Mutating a minibinder against an Ignavigranum ruoffiae NUDIX protein

The target is a NUDIX domain-containing protein from Ignavigranum ruoffiae.

Target sequence: MKQTDKIQAREPKEKACGAVLFTRNHEEINYLLIEDQHGTFGFPKGHVEANESEVETALREIEEEVDVRPRLLANFRKVERYILPEKNNAEKENIYFLGEFDQEEIKIQEEEVRHALILPYQACLKYLQFESKKQLLQEANEFLRKNINQLDYL

Starting binder: NLTKKLMRELRKMFHMKMQKLVKLFMNGIITEEEFDKRFEMIRELEEAALEALKKEAKKEKKRR

Predicted complex (target, then binder):
Amino acid sequence: MKQTDKIQAREPKEKACGAVLFTRNHEEINYLLIEDQHGTFGFPKGHVEANESEVETALREIEEEVDVRPRLLANFRKVERYILPEKNNAEKENIYFLGEFDQEEIKIQEEEVRHALILPYQACLKYLQFESKKQLLQEANEFLRKNINQLDYL
Amino acid sequence: NLTKKLMRELRKMFHMKMQKLVKLFMNGIITEEEFDKRFEMIRELEEAALEALKKEAKKEKKRR
Repeated sequence: MKQTDKIQAREPKEKACGAVLFTRNHEEINYLLIEDQHGTFGFPKGHVEANESEVETALREIEEEVDVRPRLLANFRKVERYILPEKNNAEKENIYFLGEFDQEEIKIQEEEVRHALILPYQACLKYLQFESKKQLLQEANEFLRKNINQLDYL
Repeated sequence: NLTKKLMRELRKMFHMKMQKLVKLFMNGIITEEEFDKRFEMIRELEEAALEALKKEAKKEKKRR
């Protein structure tokens, strides 16, 4: 398990933290889907700043991008990794938590977010372009289906 | 500066339009097929409007 040491010696790692965000309307679970300024659909996230934990980063970035203050769940943390060819093959690592929010209107930071939409699972899957994001949402949805009557919050 | 401000207001307007469309869909007022059509139309209109604003700013710069 030395892949990270090898990559870190060659290129700096870029690390971001965010969350899949859900809300409940009666028994319906809906997710907050964002479109960035490049037209990519995904979830709010941003780079770790000095002296921040992963949770602190996620909460700060979510509030900055979509003005949401979620309650993050315990026992859900997923990692998405890929290489950024445009940045000399830097390794990108995105950490996603799962969080509940209770807001009907979403205020976006227009310089970073083009649209923010609250949609049911199947609609979100349809608009997500990358398989890693689809898989992340699938894992979040399955976690909620199994645990909805006994959620543990951080 | 003025162009940047106008682009920000334009994006805000289209975000509001999109939120209203989502509410129509989530409240069962329109079908998923109709939502998909209007969603893509709104995104296309937004892109065209932003491009038109960029082109107009470029023309004004060249005439001066």

All structures and effects on binding described here come from prediction, not from laboratory measurement.

In the M18F and E32D variant of the first round, predicted recognition of the target is poorer, so the starting design remains the baseline. There, Met18 on the binder's first helix rests against target His115 and Leu117, while Glu32 on the second forms a salt bridge with target Lys126. The variant cannot be placed reliably. A rigid ring may crowd position 18, or the shorter aspartate may fall short of the lysine.

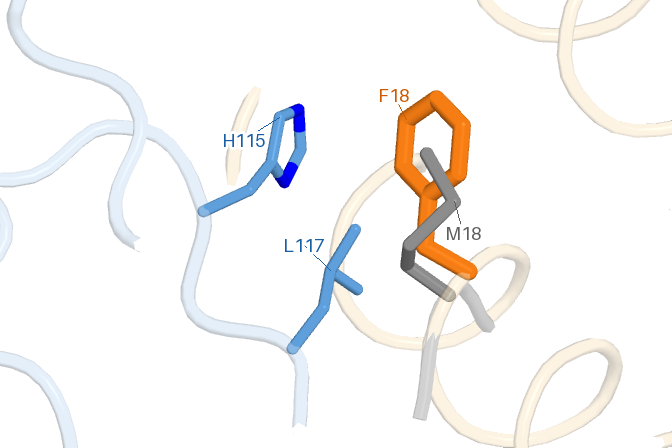
M18F beside target His115 and Leu117, with the old side chain gray, the new one orange and target residues blue. These views use one predicted model apiece and draw its polar contacts as dashes; only those that persist from model to model count as bonds in the text.

Due to F14Q, V22T and F35Q, the modelled interaction is undermined. Binder Phe14 only grazed target His115, but Val22 lay against target Leu117 and Leu119, and Phe35 against target Tyr127. Now the binder shifts: Gln14 has no steady partner, Thr22 meets target Ile118, and Gln35 hydrogen bonds to that residue's backbone. Binder His15 loses its bond to the target's Ile106 backbone. The hydrophobic side chains probably helped keep the helices in register.

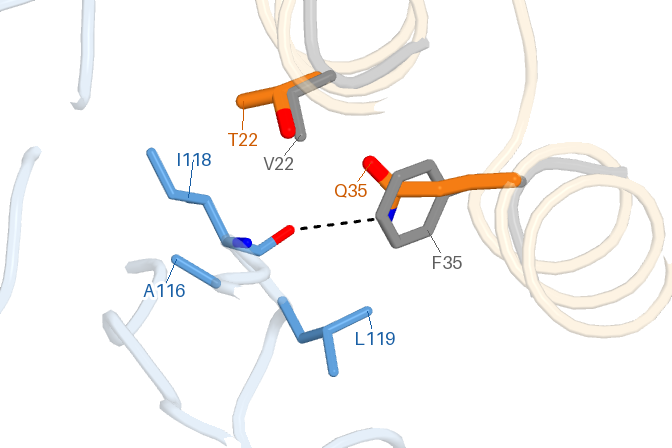
V22T and F35Q near target Ala116, Ile118 and Leu119, with the old binder laid onto the new pose.

Next come E32F, D36R and R43H, which make essentially no difference to predicted complex formation. Binder Glu32 and Asp36 both give up salt bridges to target Lys126, but Phe32 spreads over target Ala123, Lys126 and Tyr127. Binder Arg43 paired with target Glu35 while sitting near the like charge of target Arg114; His43 hydrogen bonds to both. Gains may offset losses, and the baseline stays.

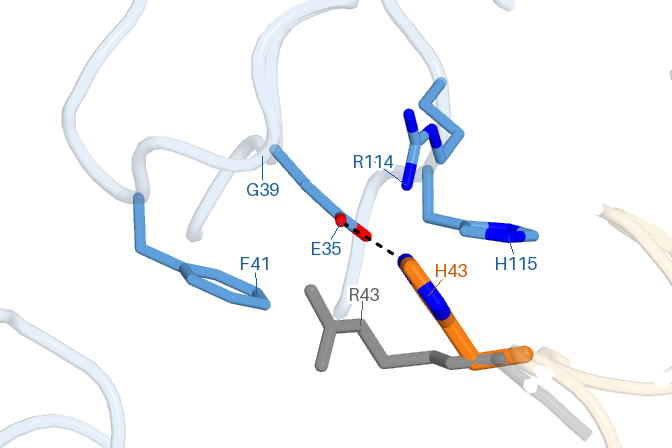
R43H among target Glu35, Phe41, Arg114 and His115.

The mutations are now R11Q, F14L and D36T, and the binder's predicted hold is far looser. Binder Arg11 and Phe14 only brushed the target, whereas Asp36 paired with target Lys126 and hydrogen bonded to Tyr127. It is tempting to blame D36T, but the previous round tolerated losing that aspartate. With no trustworthy pose, the contacts leave this unexplained.

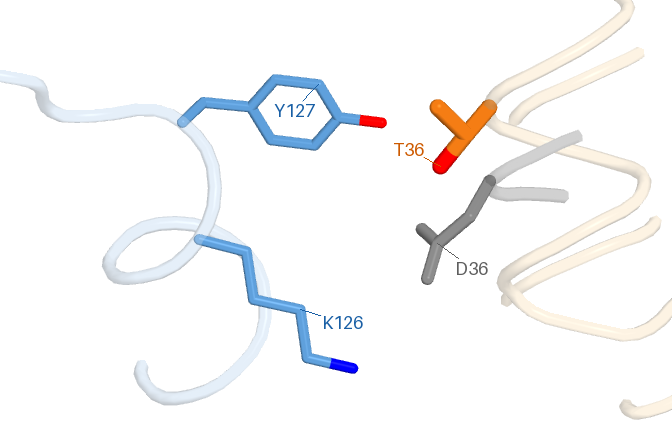
D36T beside target Lys126 and Tyr127.

With F25A, E32Q and F35K in place, the target is predicted to be engaged far worse than by the baseline, and no convincing pose emerges. Gone are the binder's rings against target Leu119 and Tyr127, along with one of the charges facing target Lys126. Stripping a hydrophobic patch of its cover and offering it a lysine is a plausible cause.

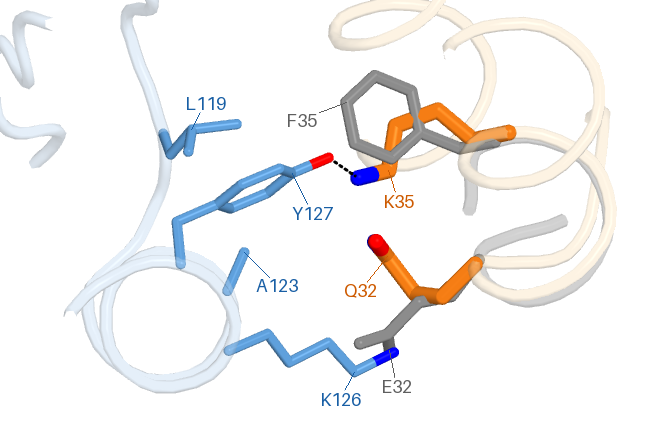
F35K and E32Q near target Leu119, Ala123, Lys126 and Tyr127.

In the E46Q and E47D variant, computed recognition is better, and both mutations enter the baseline. The partners are unchanged: binder position 46 still hydrogen bonds to target His115, and position 47 still pairs with target Arg114. Farther away, binder Lys23 gains a salt bridge to target Glu105. A neutral amide and a shorter acid may let the helices settle more comfortably.

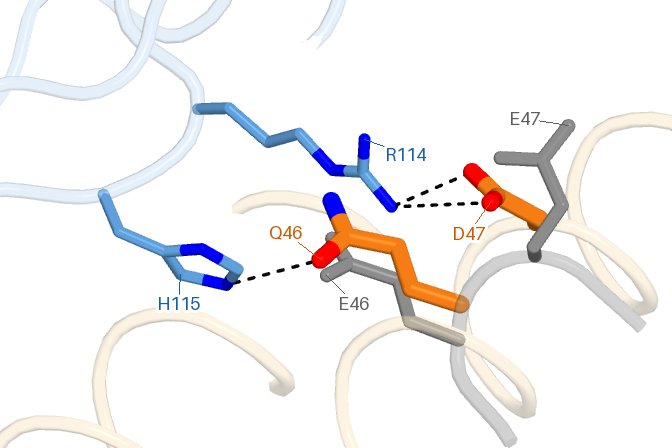
E46Q and E47D beside target Arg114 and His115.

Due to R8E, H15Y and E32Q, the predicted interaction is severely undermined. Binder Arg8 lay along target Glu110, whereas Glu8 brings a negative charge close to target Glu111. Tyr15 keeps the histidine's bond to the target's Ile106 backbone, but Gln32 forfeits the salt bridge to target Lys126. Binder Gln19 and Lys23 also lose their polar links to target Ile106 and Glu105. Repulsion from the acidic loop probably contributes.

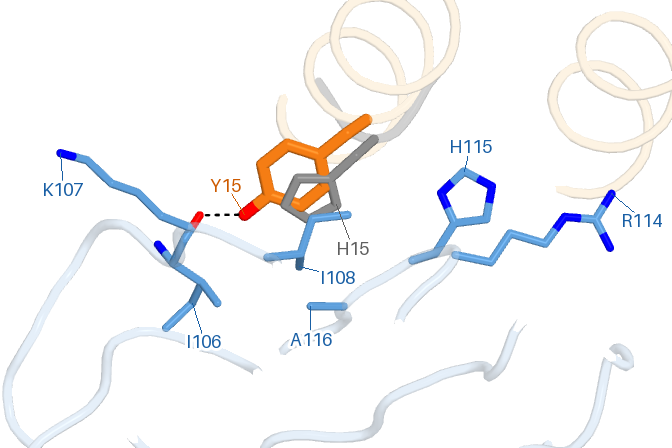
H15Y among target Ile106, Ile108, His115 and Ala116.

For R8Y, K12Y and Q46W, the consequence for modelled complex formation is a large loss. Binder Arg8 and, more lightly, Lys12 touched target Glu110, while Gln46 hydrogen bonded to target His115. The variant has no dependable placement, so we can only infer that bulky aromatics suit these polar sites poorly.

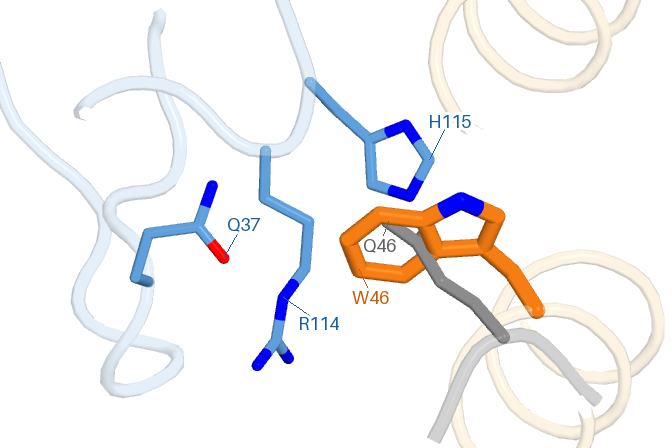
Q46W near target Gln37, Arg114 and His115.

The following round brings F39K, R43Y and D47Q, and the expected hold is much looser, again without a credible pose. Binder Phe39 sat among target Phe41, Leu117 and Tyr127, where burying a lysine should be costly. The other mutations remove the charges that paired with target Glu35 and Arg114. Since histidine was tolerated at binder position 43, losing the arginine alone seems an insufficient explanation.

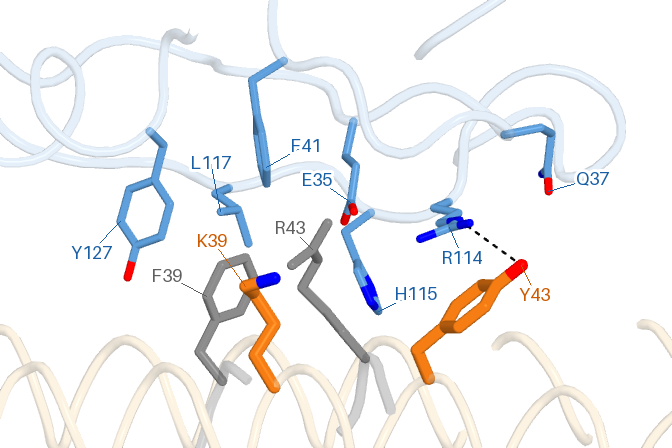
R43Y and F39K among target Glu35, Phe41, Arg114, Leu117 and Tyr127.

With M26R in place, modelled engagement is better than with the baseline, and the mutation is kept. Binder Met26 leaned on target Pro120; Arg26 instead lies against target Ile118 and hydrogen bonds to its backbone. As a lone mutation, it earns the credit. Arginine probably suits the site because its aliphatic stem can pack while its tip donates hydrogen bonds.

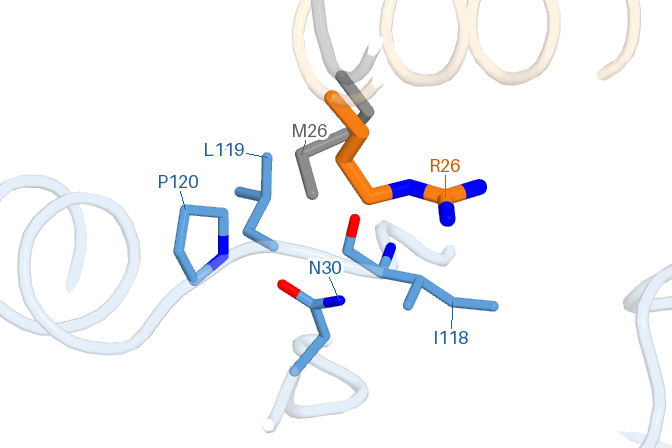
M26R near target Asn30, Ile118, Leu119 and Pro120.

In the V22N, E51D and R64Q variant, predicted recognition improves, and all three are carried forward. Binder positions 51 and 64 have no steady target contact before or after. Where Val22 offered only packing, Asn22 stays against target Leu117 and hydrogen bonds to the backbone of target Ala116 and Ile118. Binder Arg26 trades its Ile118 bond for contact with target Asn25. An amide both donates and accepts hydrogen bonds, which suits an exposed strand and makes V22N the likeliest contributor, though it is not tested alone.

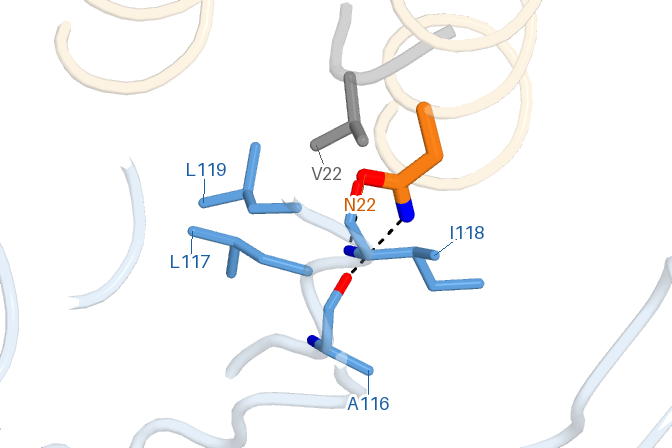
V22N along target Ala116, Leu117, Ile118 and Leu119.

Due to H15F and E33D, the computed interaction is greatly weakened. Binder position 33 has no steady partner either way. Phe15 still nestles against target Ile106 and Ile108, and adds Lys107, but it cannot make the histidine's hydrogen bond to the Ile106 backbone. Binder Arg26 also loses its packing against target Asn25. The missing bond is a reasonable suspect, although aspartate could also destabilize the second helix.

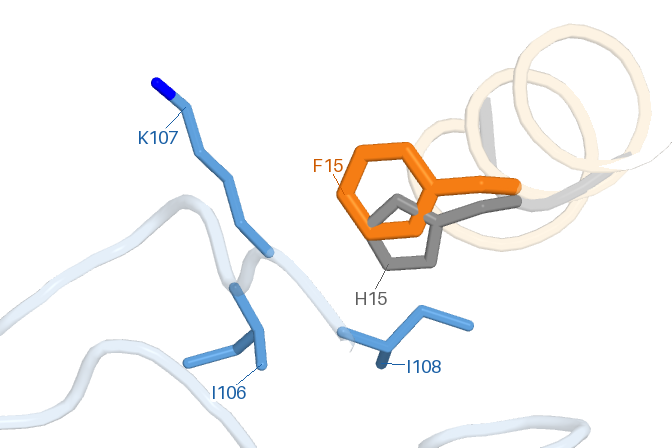
H15F beside target Ile106, Lys107 and Ile108.

K23R, E32V and F35M together mean a loss for predicted complex formation. Binder Arg23 pairs with target Glu105, which Lys23 no longer holds in this baseline. However, Val32 abandons target Lys126 for Pro120, Met35 keeps target Leu119 but not Leu117, and binder Phe25 slips off Leu119. The added salt bridge apparently cannot make up for thinner packing and the lost ion pair.

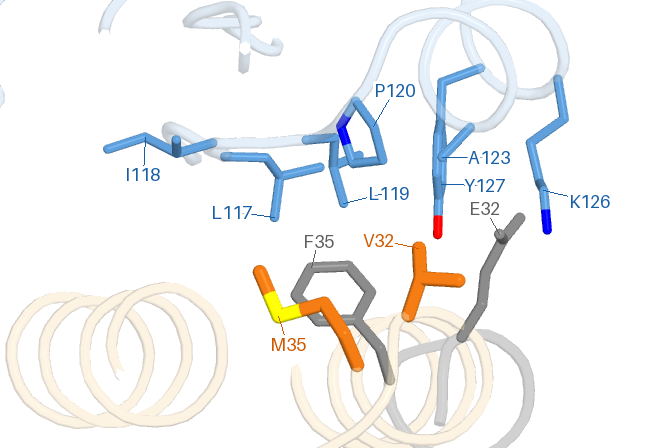
F35M and E32V near target Leu117, Leu119, Pro120 and Lys126.

The next mutations are L2I, H15F and Q46E, and the modelled hold is about as tight as before, so none is kept. Binder position 2 stays out of contact. Phe15 again lacks the bond to target Ile106, now resting against target Ile108 and His115. Glu46 turns the glutamine's glancing contacts into a salt bridge with target Arg114 and a hydrogen bond with His115. These may compensate; either way, Phe15 is tolerable in some company.

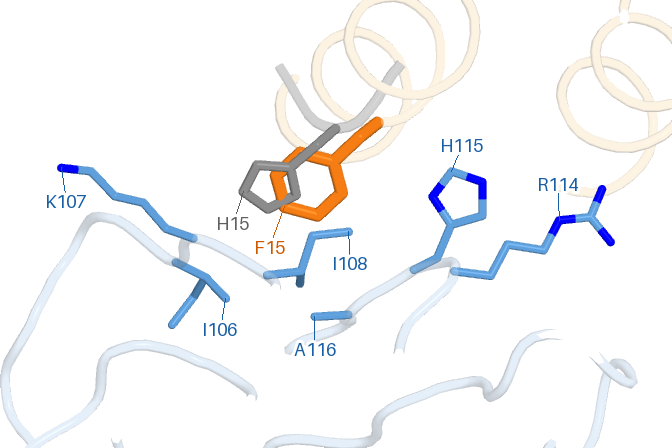
H15F among target Ile106, Ile108, Arg114 and His115.

With N1S, K5L and M18G in place, the target is predicted to be engaged better than by the baseline, and all three are adopted. Binder positions 1 and 5 make no lasting target contact. Met18 lay against target Leu117, which Gly18 scarcely reaches. Meanwhile, binder Arg8, His15 and Phe35 gain packing against target Glu110, Ala116 and Tyr127, respectively, although Asn22 loses its bond to target Ala116 and Arg26 leaves target Asn25. Removing bulk may let the helix seat better, consistent with the poorer M18F variant, but neither round isolates position 18.

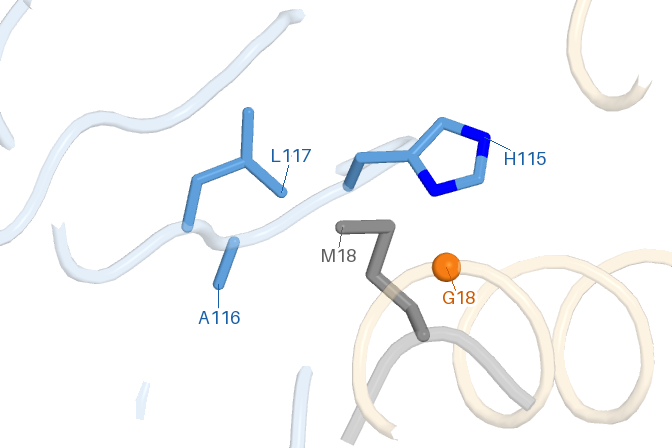
M18G beside target His115, Ala116 and Leu117.

In the E34Q and D36V variant, predicted recognition is essentially intact, and the baseline stands. Binder position 34 has no steady partner. Val36 only skims target Tyr127, giving up the aspartate's hydrogen bond to it and the salt bridge to target Lys126. As in the D36R variant, those bonds appear dispensable.

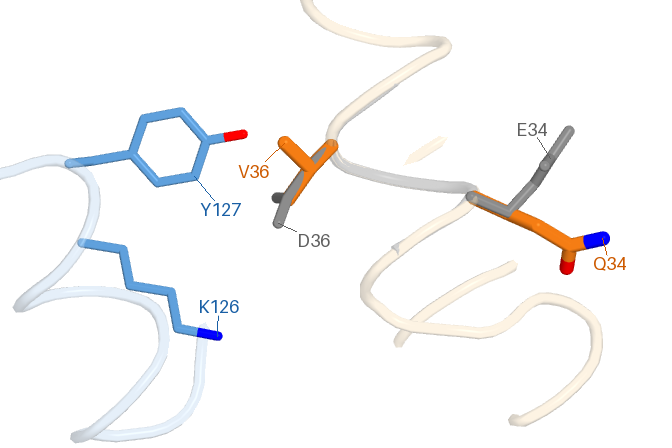
D36V and E34Q near target Lys126 and Tyr127.

The best design overall carries N1S, K5L, M18G, V22N, M26R, E46Q, E47D, E51D and R64Q. It is predicted to bind far better than the starting design, with a confidently modelled interface.

Final binder: SLTKLLMRELRKMFHMKGQKLNKLFRNGIITEEEFDKRFEMIRELQDAALDALKKEAKKEKKRQ

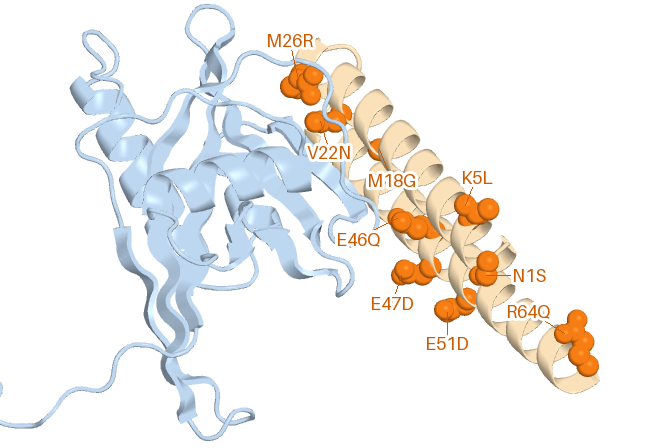
The whole final complex, with the target pale blue, the binder pale orange and side chains that differ from the start as orange spheres.

The predictions favor a binder with an aromatic center: Phe25, Phe35 and Phe39 covering the target's Phe41, Leu117, Leu119 and Tyr127. Beside it, they favor side chains that reach the target backbone, namely His15 and Gln19 at target Ile106 and Asn22 at target Ile118, with binder Arg26 packed alongside and probably a small residue at position 18.

Around the rim, they favor complementary charge: binder Arg8, Arg11 and Lys12 toward target Glu110 and Glu111, binder Lys23 toward Glu105, and acids at binder positions 32 and 47 toward Lys126 and Arg114. Binder positions 43 and 46 suit polar partners for target Glu35 and His115. There is some latitude, since variants with phenylalanine at 32 or valine at 36 hold their own. The things to avoid, judging from combined mutations, are replacing the central phenylalanines, pointing an acid at the target's acidic loop, and loading binder positions 8, 12, 18 and 46 with large aromatics.